Researcher: A threonine on one helix of our target, an ACT domain-containing protein, sits ringed by side chains from a helical minibinder of 89 residues.

The target sequence is: MRTAVVRVNVDPAGSLTAAQLRAGMAALRTRADEAGAGVVDNDLESRPVGRREVELLIAGDDVDEAKAAAIELCAGAFRVRPVVGVVTFISRGTDDDAHGVLSAFGLVGEILREPGDDGYDIVYVTLREADLERVPESRIHTALEASLNCEVHIRTG

The starting binder is: SSEWRRELRRIADSARRRLGLPDTEDVRIAFVMVGGAIQRRLQREAENDEHIARILRDNAEDLVEEFIEAVLIFLAIRARHKAEAAAAQ

Predicted complex (target, then binder):
């Protein structure tokens, strides 16, 4: 499964004040968090009419489903009729990318990828116990999950 | 429920200020992806939302460094992908 980057104009008519845009953005962050979607941080309230666009990260490969989810989140947050713009996709990271992340920490490990139930792959990374005593696991895990766009589990072997 | 989101945003904002990177689409995506990774890890490890907020507050300095490091790694991998795509054309 991929991640859709959905761009949405939340005030095409220019009818919202800066205060309303600020409140809408706060509401959007809350609604997106509840739905498991990401919101790209921006300075929406200071943008001119025609550039009042938010970007949402929505898990899935179906463009129409991603658009519908983005519309629902934005309409609820800004209480106006939003207009969906460009949709692009972020690919999953490869096993080669995983080795690249480990190399950035000076590590070597075994990579095992399995399909998950939530539309993301699950990646198991096996490292030496001594390496985890040297490099905090949280730093490795954060870098791996961000770069691979996958659920990651670190284990020792 | 909203306290830990504000704490995580503060960490991300600190990382952004220290990095001083241009406001590009790749940088914006990197921040969301790294923030999401930290959020998911803490949601799996912590007992509840209040515990997440405490972890974020108590470990803010370390998490800013972790955030910075992960963003830079993300961007390096993205740059490699773009170079590989260009070479294939």
């Amino acid at each position: 499964m991929r991640t859709a980057v959905v761009r949405v104009n939340v005030d095409p008519a220019g009818s919202l004040t800066a205060a309303q845009l600020r409140a809408g953005m706060a509401a959007l962050r809350t609604r997106a968090d509840e739905a498991g979607a990401g919101v790209v941080d921006n300075d929406l309230e200071s943008r001119p009419v025609g550039r009042r666009e938010v970007e949402l990260l929505i898990a899935g490969d179906d463009v129409d489903e991603a658009k519908a989810a983005a519309i629902e989140l934005c309409a609820g947050a800004f209480r106006v009729r939003p207009v969906v713009g460009v949709v692009t996709f972020i690919s999953r990271g490869t096993d080669d990318d995983a080795h690249g992340v480990l190399s950035a920490f000076g590590l070597v490990g075994e990579i095992l990828r399995e399909p998950g139930d939530d539309g993301y792959d699950i990646v198991y990374v096996t490292l030496r116990e001594a390496d985890l005593e040297r490099v905090p696991e949280s730093r490795i895990h954060t870098a791996l999950e961000a770069s691979l766009n996958c659920e990651v589990h670190i284990r020792t072997g | 429920s909203s306290e830990w989101r504000r704490e995580l945003r503060r960490i991300a904002d600190s990382a952004r200020r220290r990095l001083g990177l241009p406001d590009t689409e790749d940088v914006r995506i990197a921040f969301v992806m790294v923030g999401g990774a930290i959020q998911r890890r803490l949601q799996r490890e912590a007992e509840n939302d209040e515990h997440i907020a405490r972890i974020l507050r108590d470990n803010a300095e370390d998490l800013v460094e972790e955030f910075i490091e992960a963003v830079l790694i993300f961007l390096a991998i993205r740059a490699r992908h773009k170079a590989e795509a260009a070479a294939a054309q």

Modeller: Every structure and binding verdict here comes from a computed model of the interface, not from measurement. Each trial makes swaps in the best binder so far, the parent sequence, and is judged against it.

Researcher: What do R41N and E66K do together?

Modeller: Predicted binding is about the same, so neither is kept. On binder helix 2, Asn41 still touches target His141 but gives up the arginine's contact with target Ser138 and its hydrogen bond to that threonine, Thr142. On helix 3, Lys66 lies against target Ser138, Arg139 and Thr142 without the glutamate's hydrogen bonds.

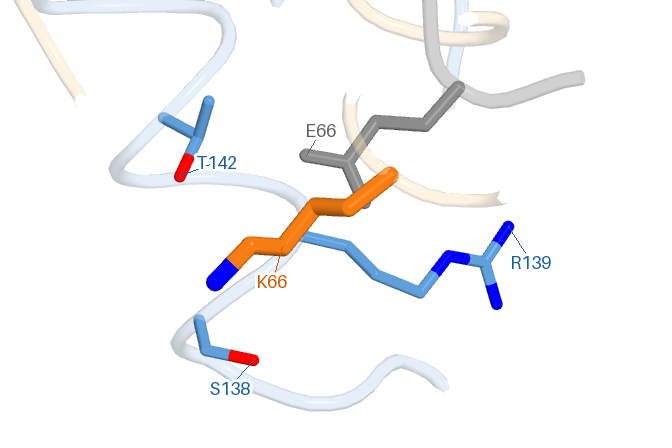
E66K beside target Ser138, Arg139 and Thr142, with the old side chain gray, the new one orange and target residues blue. The close-ups each come from a single predicted structure, whose polar contacts are dashed; the discussion ignores those that don't recur across predictions.

Researcher: And E25Q with R80N?

Modeller: The model sees little difference, and the parent sequence stays. Binder Glu25 loses its salt bridge to target Arg7, and binder Arg80 its bridge to target Asp97. Removing a negative charge near target Glu55 may offset some of the cost.

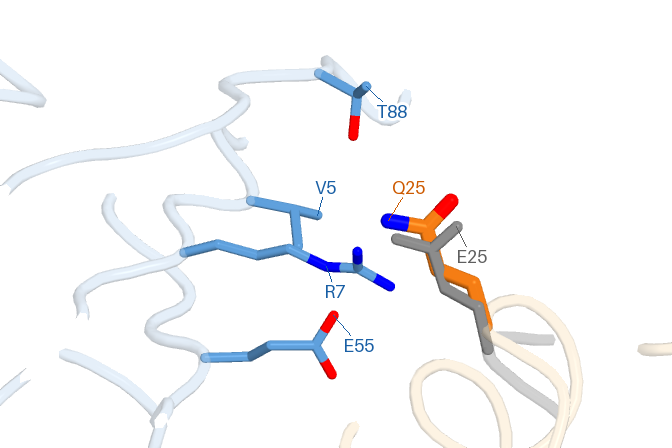
E25Q among target Val5, Arg7, Glu55 and Thr88.

Researcher: What about R44H?

Modeller: It is predicted to leave binding much as it was, and is dropped. Arg44, on binder helix 2, hydrogen-bonds to target His141 and pairs with target Glu145. Histidine makes no lasting contact, so those links appear dispensable.

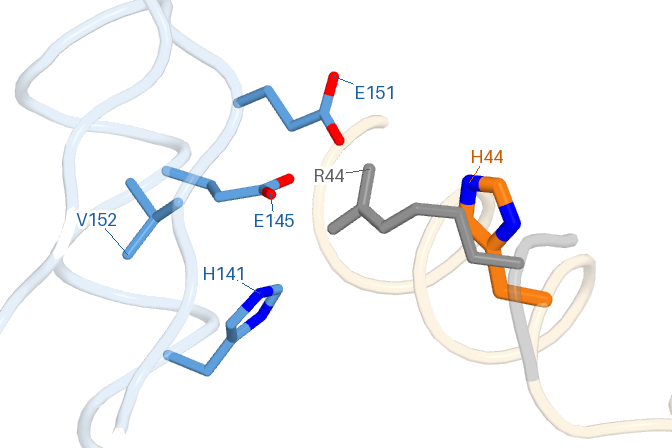
R44H near target His141 and Glu145.

Researcher: How do E25Y and I77K fare?

Modeller: Expected binding is level with the parent sequence, which stands. Binder Tyr25 rests against target Glu55 instead of pairing with target Arg7. On helix 3, Lys77 keeps the isoleucine's contact with target Asp97 and adds a hydrogen bond to the backbone of target Ser147, for no net gain.

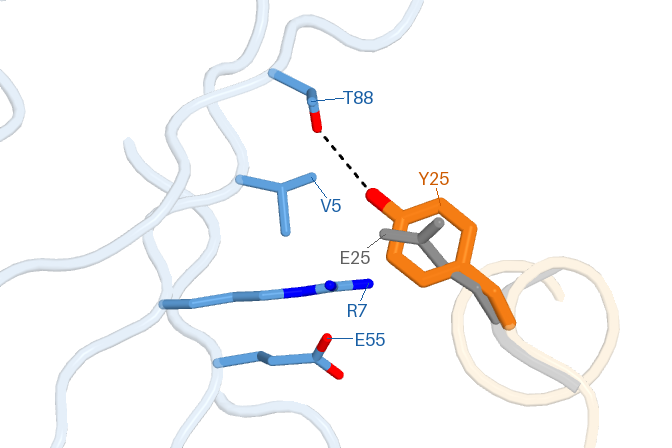
E25Y with target Val5, Arg7, Glu55 and Thr88.

Researcher: What comes of I29L with A70I?

Modeller: Predicted binding hardly moves, so both are set aside. Binder Leu29 meets target Ile90 as isoleucine did, and binder Ile70 meets target Thr142 and Ala143 as alanine did. Both spots seem to accept another aliphatic side chain.

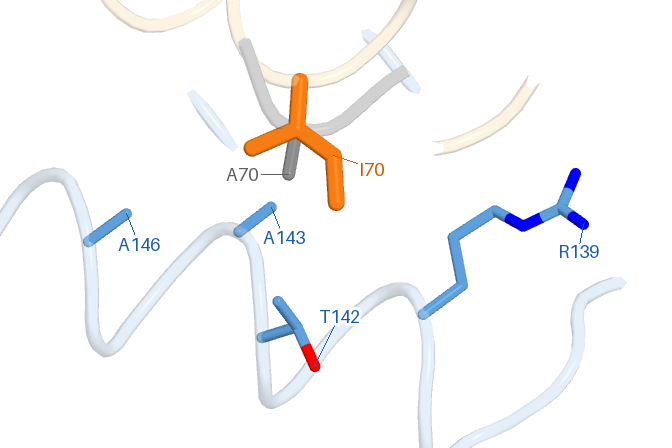
A70I beside target Arg139, Thr142, Ala143 and Ala146.

Researcher: And R10E with A37V?

Modeller: This design is predicted to bind more tightly, and both swaps enter the parent sequence. Position 10, on binder helix 1, has no stable target contact either way. Val37, on helix 2, sits against target Thr142, Glu145 and Ala146 like the alanine, perhaps filling the space better. Nearby, binder Val32 gains contact with target Val39, while binder Arg40 loses its salt bridge to target Glu145. This trial alone cannot divide the credit.

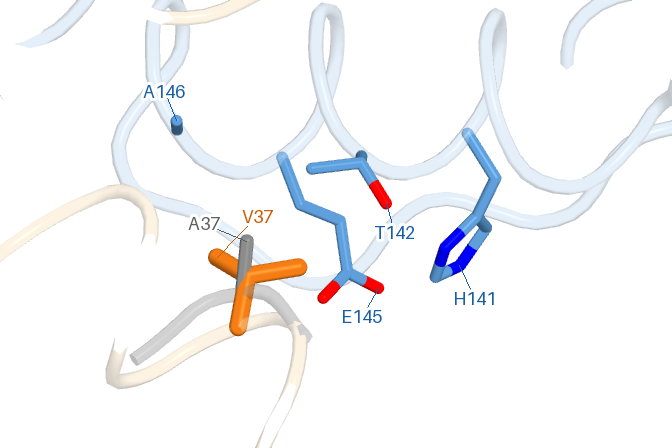
A37V against target His141, Thr142, Glu145 and Ala146.

Researcher: What do A70R and R80H do?

Modeller: They are predicted to impair binding severely and are discarded. Binder Ala70 sat against target Thr142 and Ala143, and binder Arg80 paired with target Asp97; now the binder cannot be placed reliably. A long, charged arginine may not fit at position 70, though neither swap is tested alone.

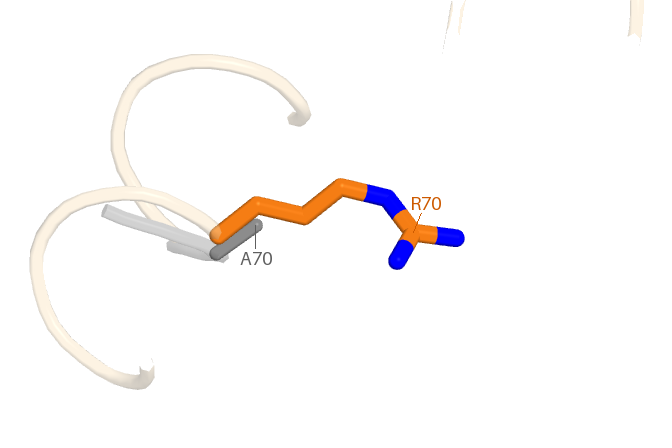
A70R, with the old binder laid onto the new pose and no target residue close enough to draw.

Researcher: How about E25D and E66H?

Modeller: Modelled binding is essentially unchanged, and neither carries forward. Binder Asp25 preserves the salt bridge to target Arg7. Binder His66 touches target Ser138 and Arg139 but loses the hydrogen bond to target Thr142, again suggesting that position 66 can do without it.

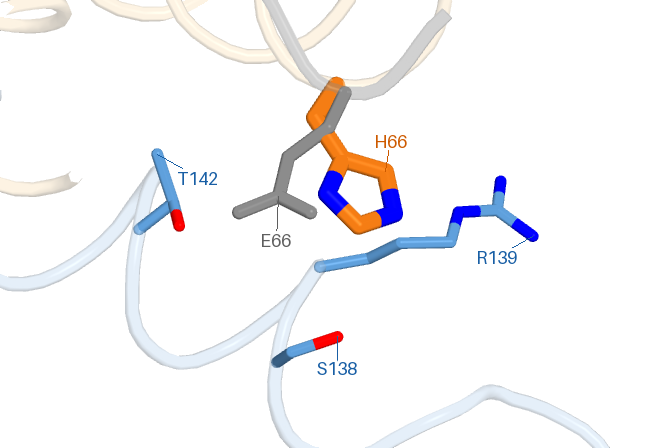
E66H beside target Ser138, Arg139 and Thr142.

Researcher: What happens with L63I?

Modeller: It is predicted to improve binding and joins the parent sequence. Neither side chain at this helix 3 position holds a contact with the target. Elsewhere, binder Arg9 comes against target Arg29, and binder Glu69 lies less closely on target Arg139. These shifts do not clearly explain the gain.

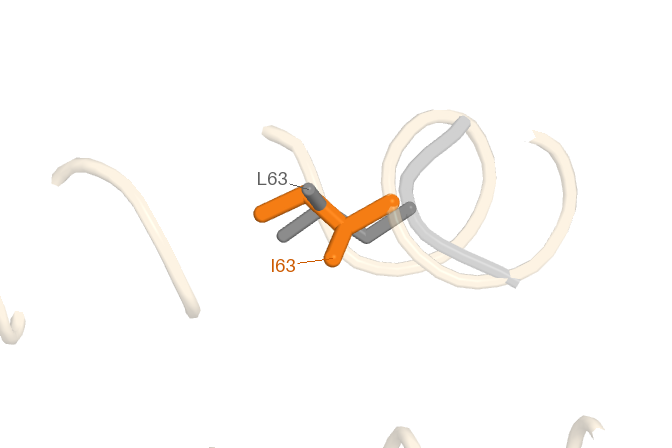
L63I, with no target residue close enough to draw.

Researcher: And A70G?

Modeller: By the model, binding is about as likely as before, so alanine stays. Binder Gly70 only grazes target Ala143, whereas alanine's methyl group met both it and target Thr142. That methyl seems to contribute little.

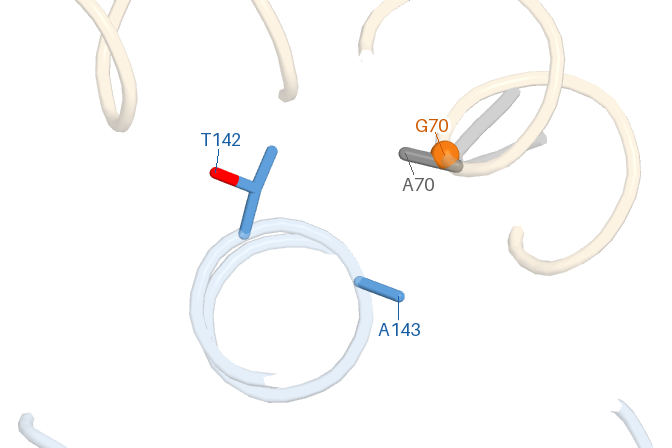
A70G next to target Thr142 and Ala143.

Researcher: What about S14E with R16M?

Modeller: The prediction is much the same, and neither is adopted. Both lie on binder helix 1, where position 14 has no persistent target contact before or after. Binder Arg16 merely brushed target Asp41, and methionine finds no steady partner.

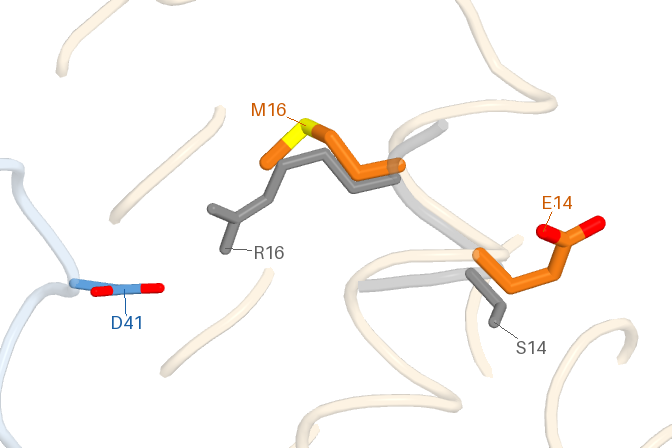
R16M and S14E, with target Asp41.

Researcher: How do R54E and A76P fare?

Modeller: The pair is predicted to bind more tightly and becomes the parent sequence. Both positions are on binder helix 3, and neither engages the target before or after, so contacts offer no explanation. Proline usually disturbs a helix, which makes this a poor basis for a general rule.

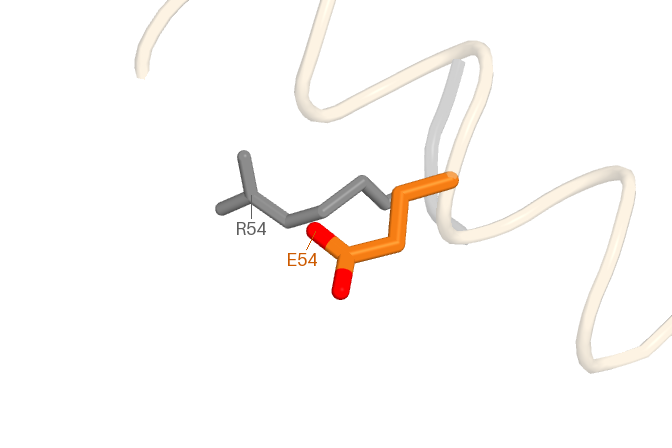
R54E, with no target residue near enough to show.

Researcher: What do I29Y and R41Y do?

Modeller: The design is predicted to bind far more weakly, and the parent sequence stands. Binder Ile29 lay against target Val5 and Ile90; tyrosine keeps Val5, trades Ile90 for target Val40 and hydrogen-bonds to target Arg7. Binder Tyr41 loses the arginine's hold on target Ser138 and Thr142. Either swap could be responsible.

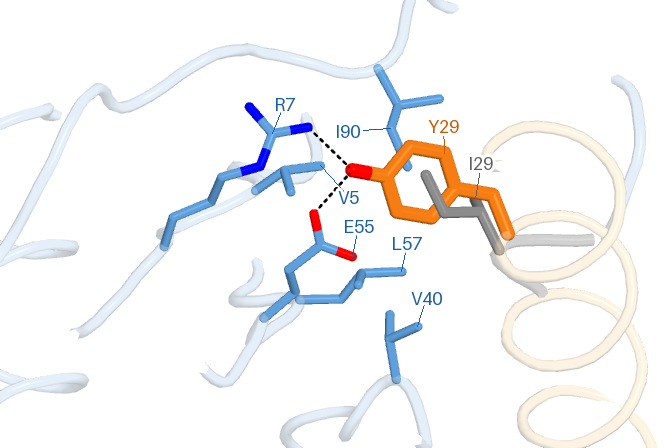
I29Y among target Val5, Arg7, Val40, Glu55, Leu57 and Ile90.

Researcher: And S14E with V37A?

Modeller: Together they make binding less likely, by the model, and are not kept. Binder position 14 still has no steady target contact. Binder Ala37 retains target Thr142 but loses the valine's contacts with target Glu145 and Ala146.

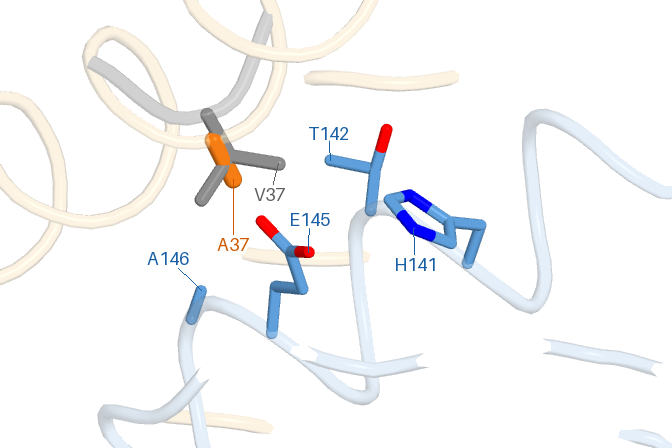
V37A beside target His141, Thr142, Glu145 and Ala146.

Researcher: What about V37A alone?

Modeller: It too is predicted to impair binding, so valine stays. Here alanine reaches the same target residues as valine, although binder Val32 loses target Val39 and binder Arg9 eases off target Arg29. The salt bridge from binder Arg40 to target Glu145 returns without making up the loss. This isolates a benefit of binder Val37, plausibly a snugger fit from its branched side chain.

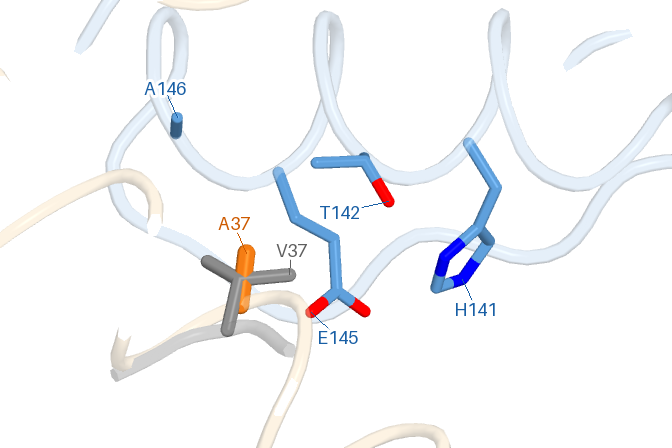
V37A with target His141, Thr142, Glu145 and Ala146.

Researcher: What comes of R41M?

Modeller: Binding is predicted to be much weaker, and the swap is rejected. Binder Arg41 leaned on target Ser138 and hydrogen-bonded to target Thr142; with methionine, the model finds no dependable arrangement of the complex. Methionine is long but cannot donate that bond, so the polar end may be what matters.

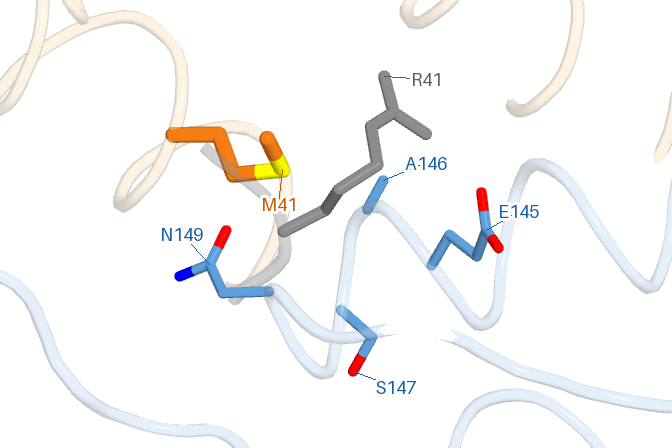
R41M, with the old binder laid onto the new pose, near target Glu145, Ala146, Ser147 and Asn149.

Researcher: And R41L?

Modeller: This design is far less likely to bind, by the model, so arginine remains. Leucine also cannot hydrogen-bond to target Thr142, and the binder's placement is again uncertain. Asparagine was tolerated without that bond, though alongside E66K in an earlier parent sequence, so the need may be for polarity more than for one particular bond.

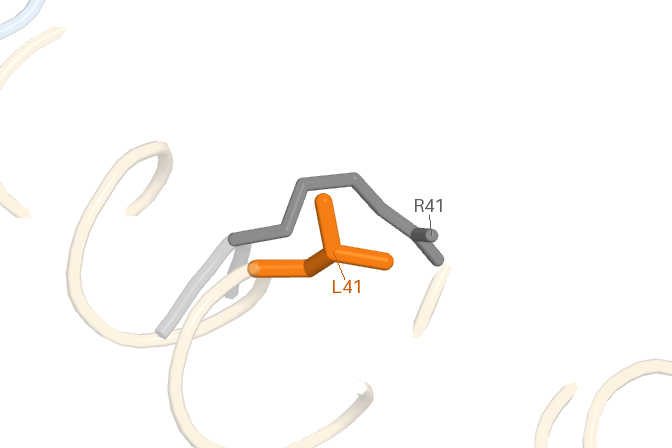
R41L, with the old binder laid onto the new pose and no target residue near enough to show.

Researcher: Which design is best overall?

Modeller: The one carrying R10E, A37V, R54E, L63I and A76P. It is predicted to bind far more tightly than the start, with a confidently modelled interface.

Its sequence is: SSEWRRELREIADSARRRLGLPDTEDVRIAFVMVGGVIQRRLQREAENDEHIAEILRDNAEDIVEEFIEAVLIFLPIRARHKAEAAAAQ

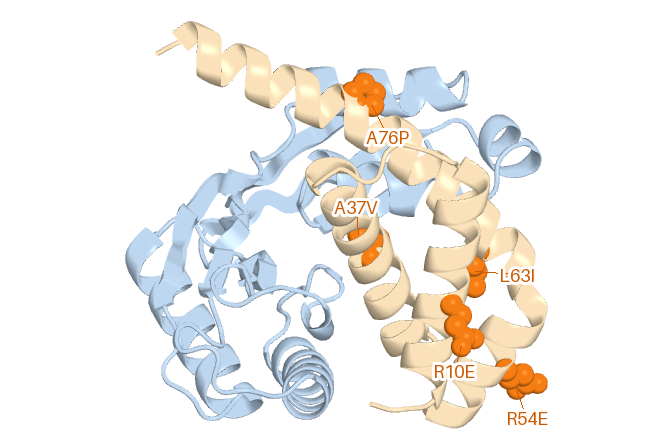
The whole final complex, with the target pale blue, the binder pale orange and side chains that differ from the start as orange spheres.

Researcher: So what does this target want from a binder?

Modeller: The predictions favor a close fit to the target helix bearing Thr142. That means valine over alanine at binder position 37, and a polar residue at 41, where arginine reaches target Ser138 and Thr142.

Nonpolar contacts flank this centre, though most are untested by swaps. Binder Ile29, Val32 and Met33 cover the target patch of Val5, Val40, Leu57 and Ile90. Binder Ile73 meets target Val101, Ala104 and Phe105, and binder Phe74 meets target Ala146. The polar links from binder positions 25, 44, 66 and 80 look more negotiable, and position 70 accepts glycine, alanine or isoleucine.

The predictions also favor keeping L63I and the R54E and A76P pair, despite their lack of direct contact. They disfavor methionine or leucine at binder position 41, along with the combinations of I29Y with R41Y and A70R with R80H.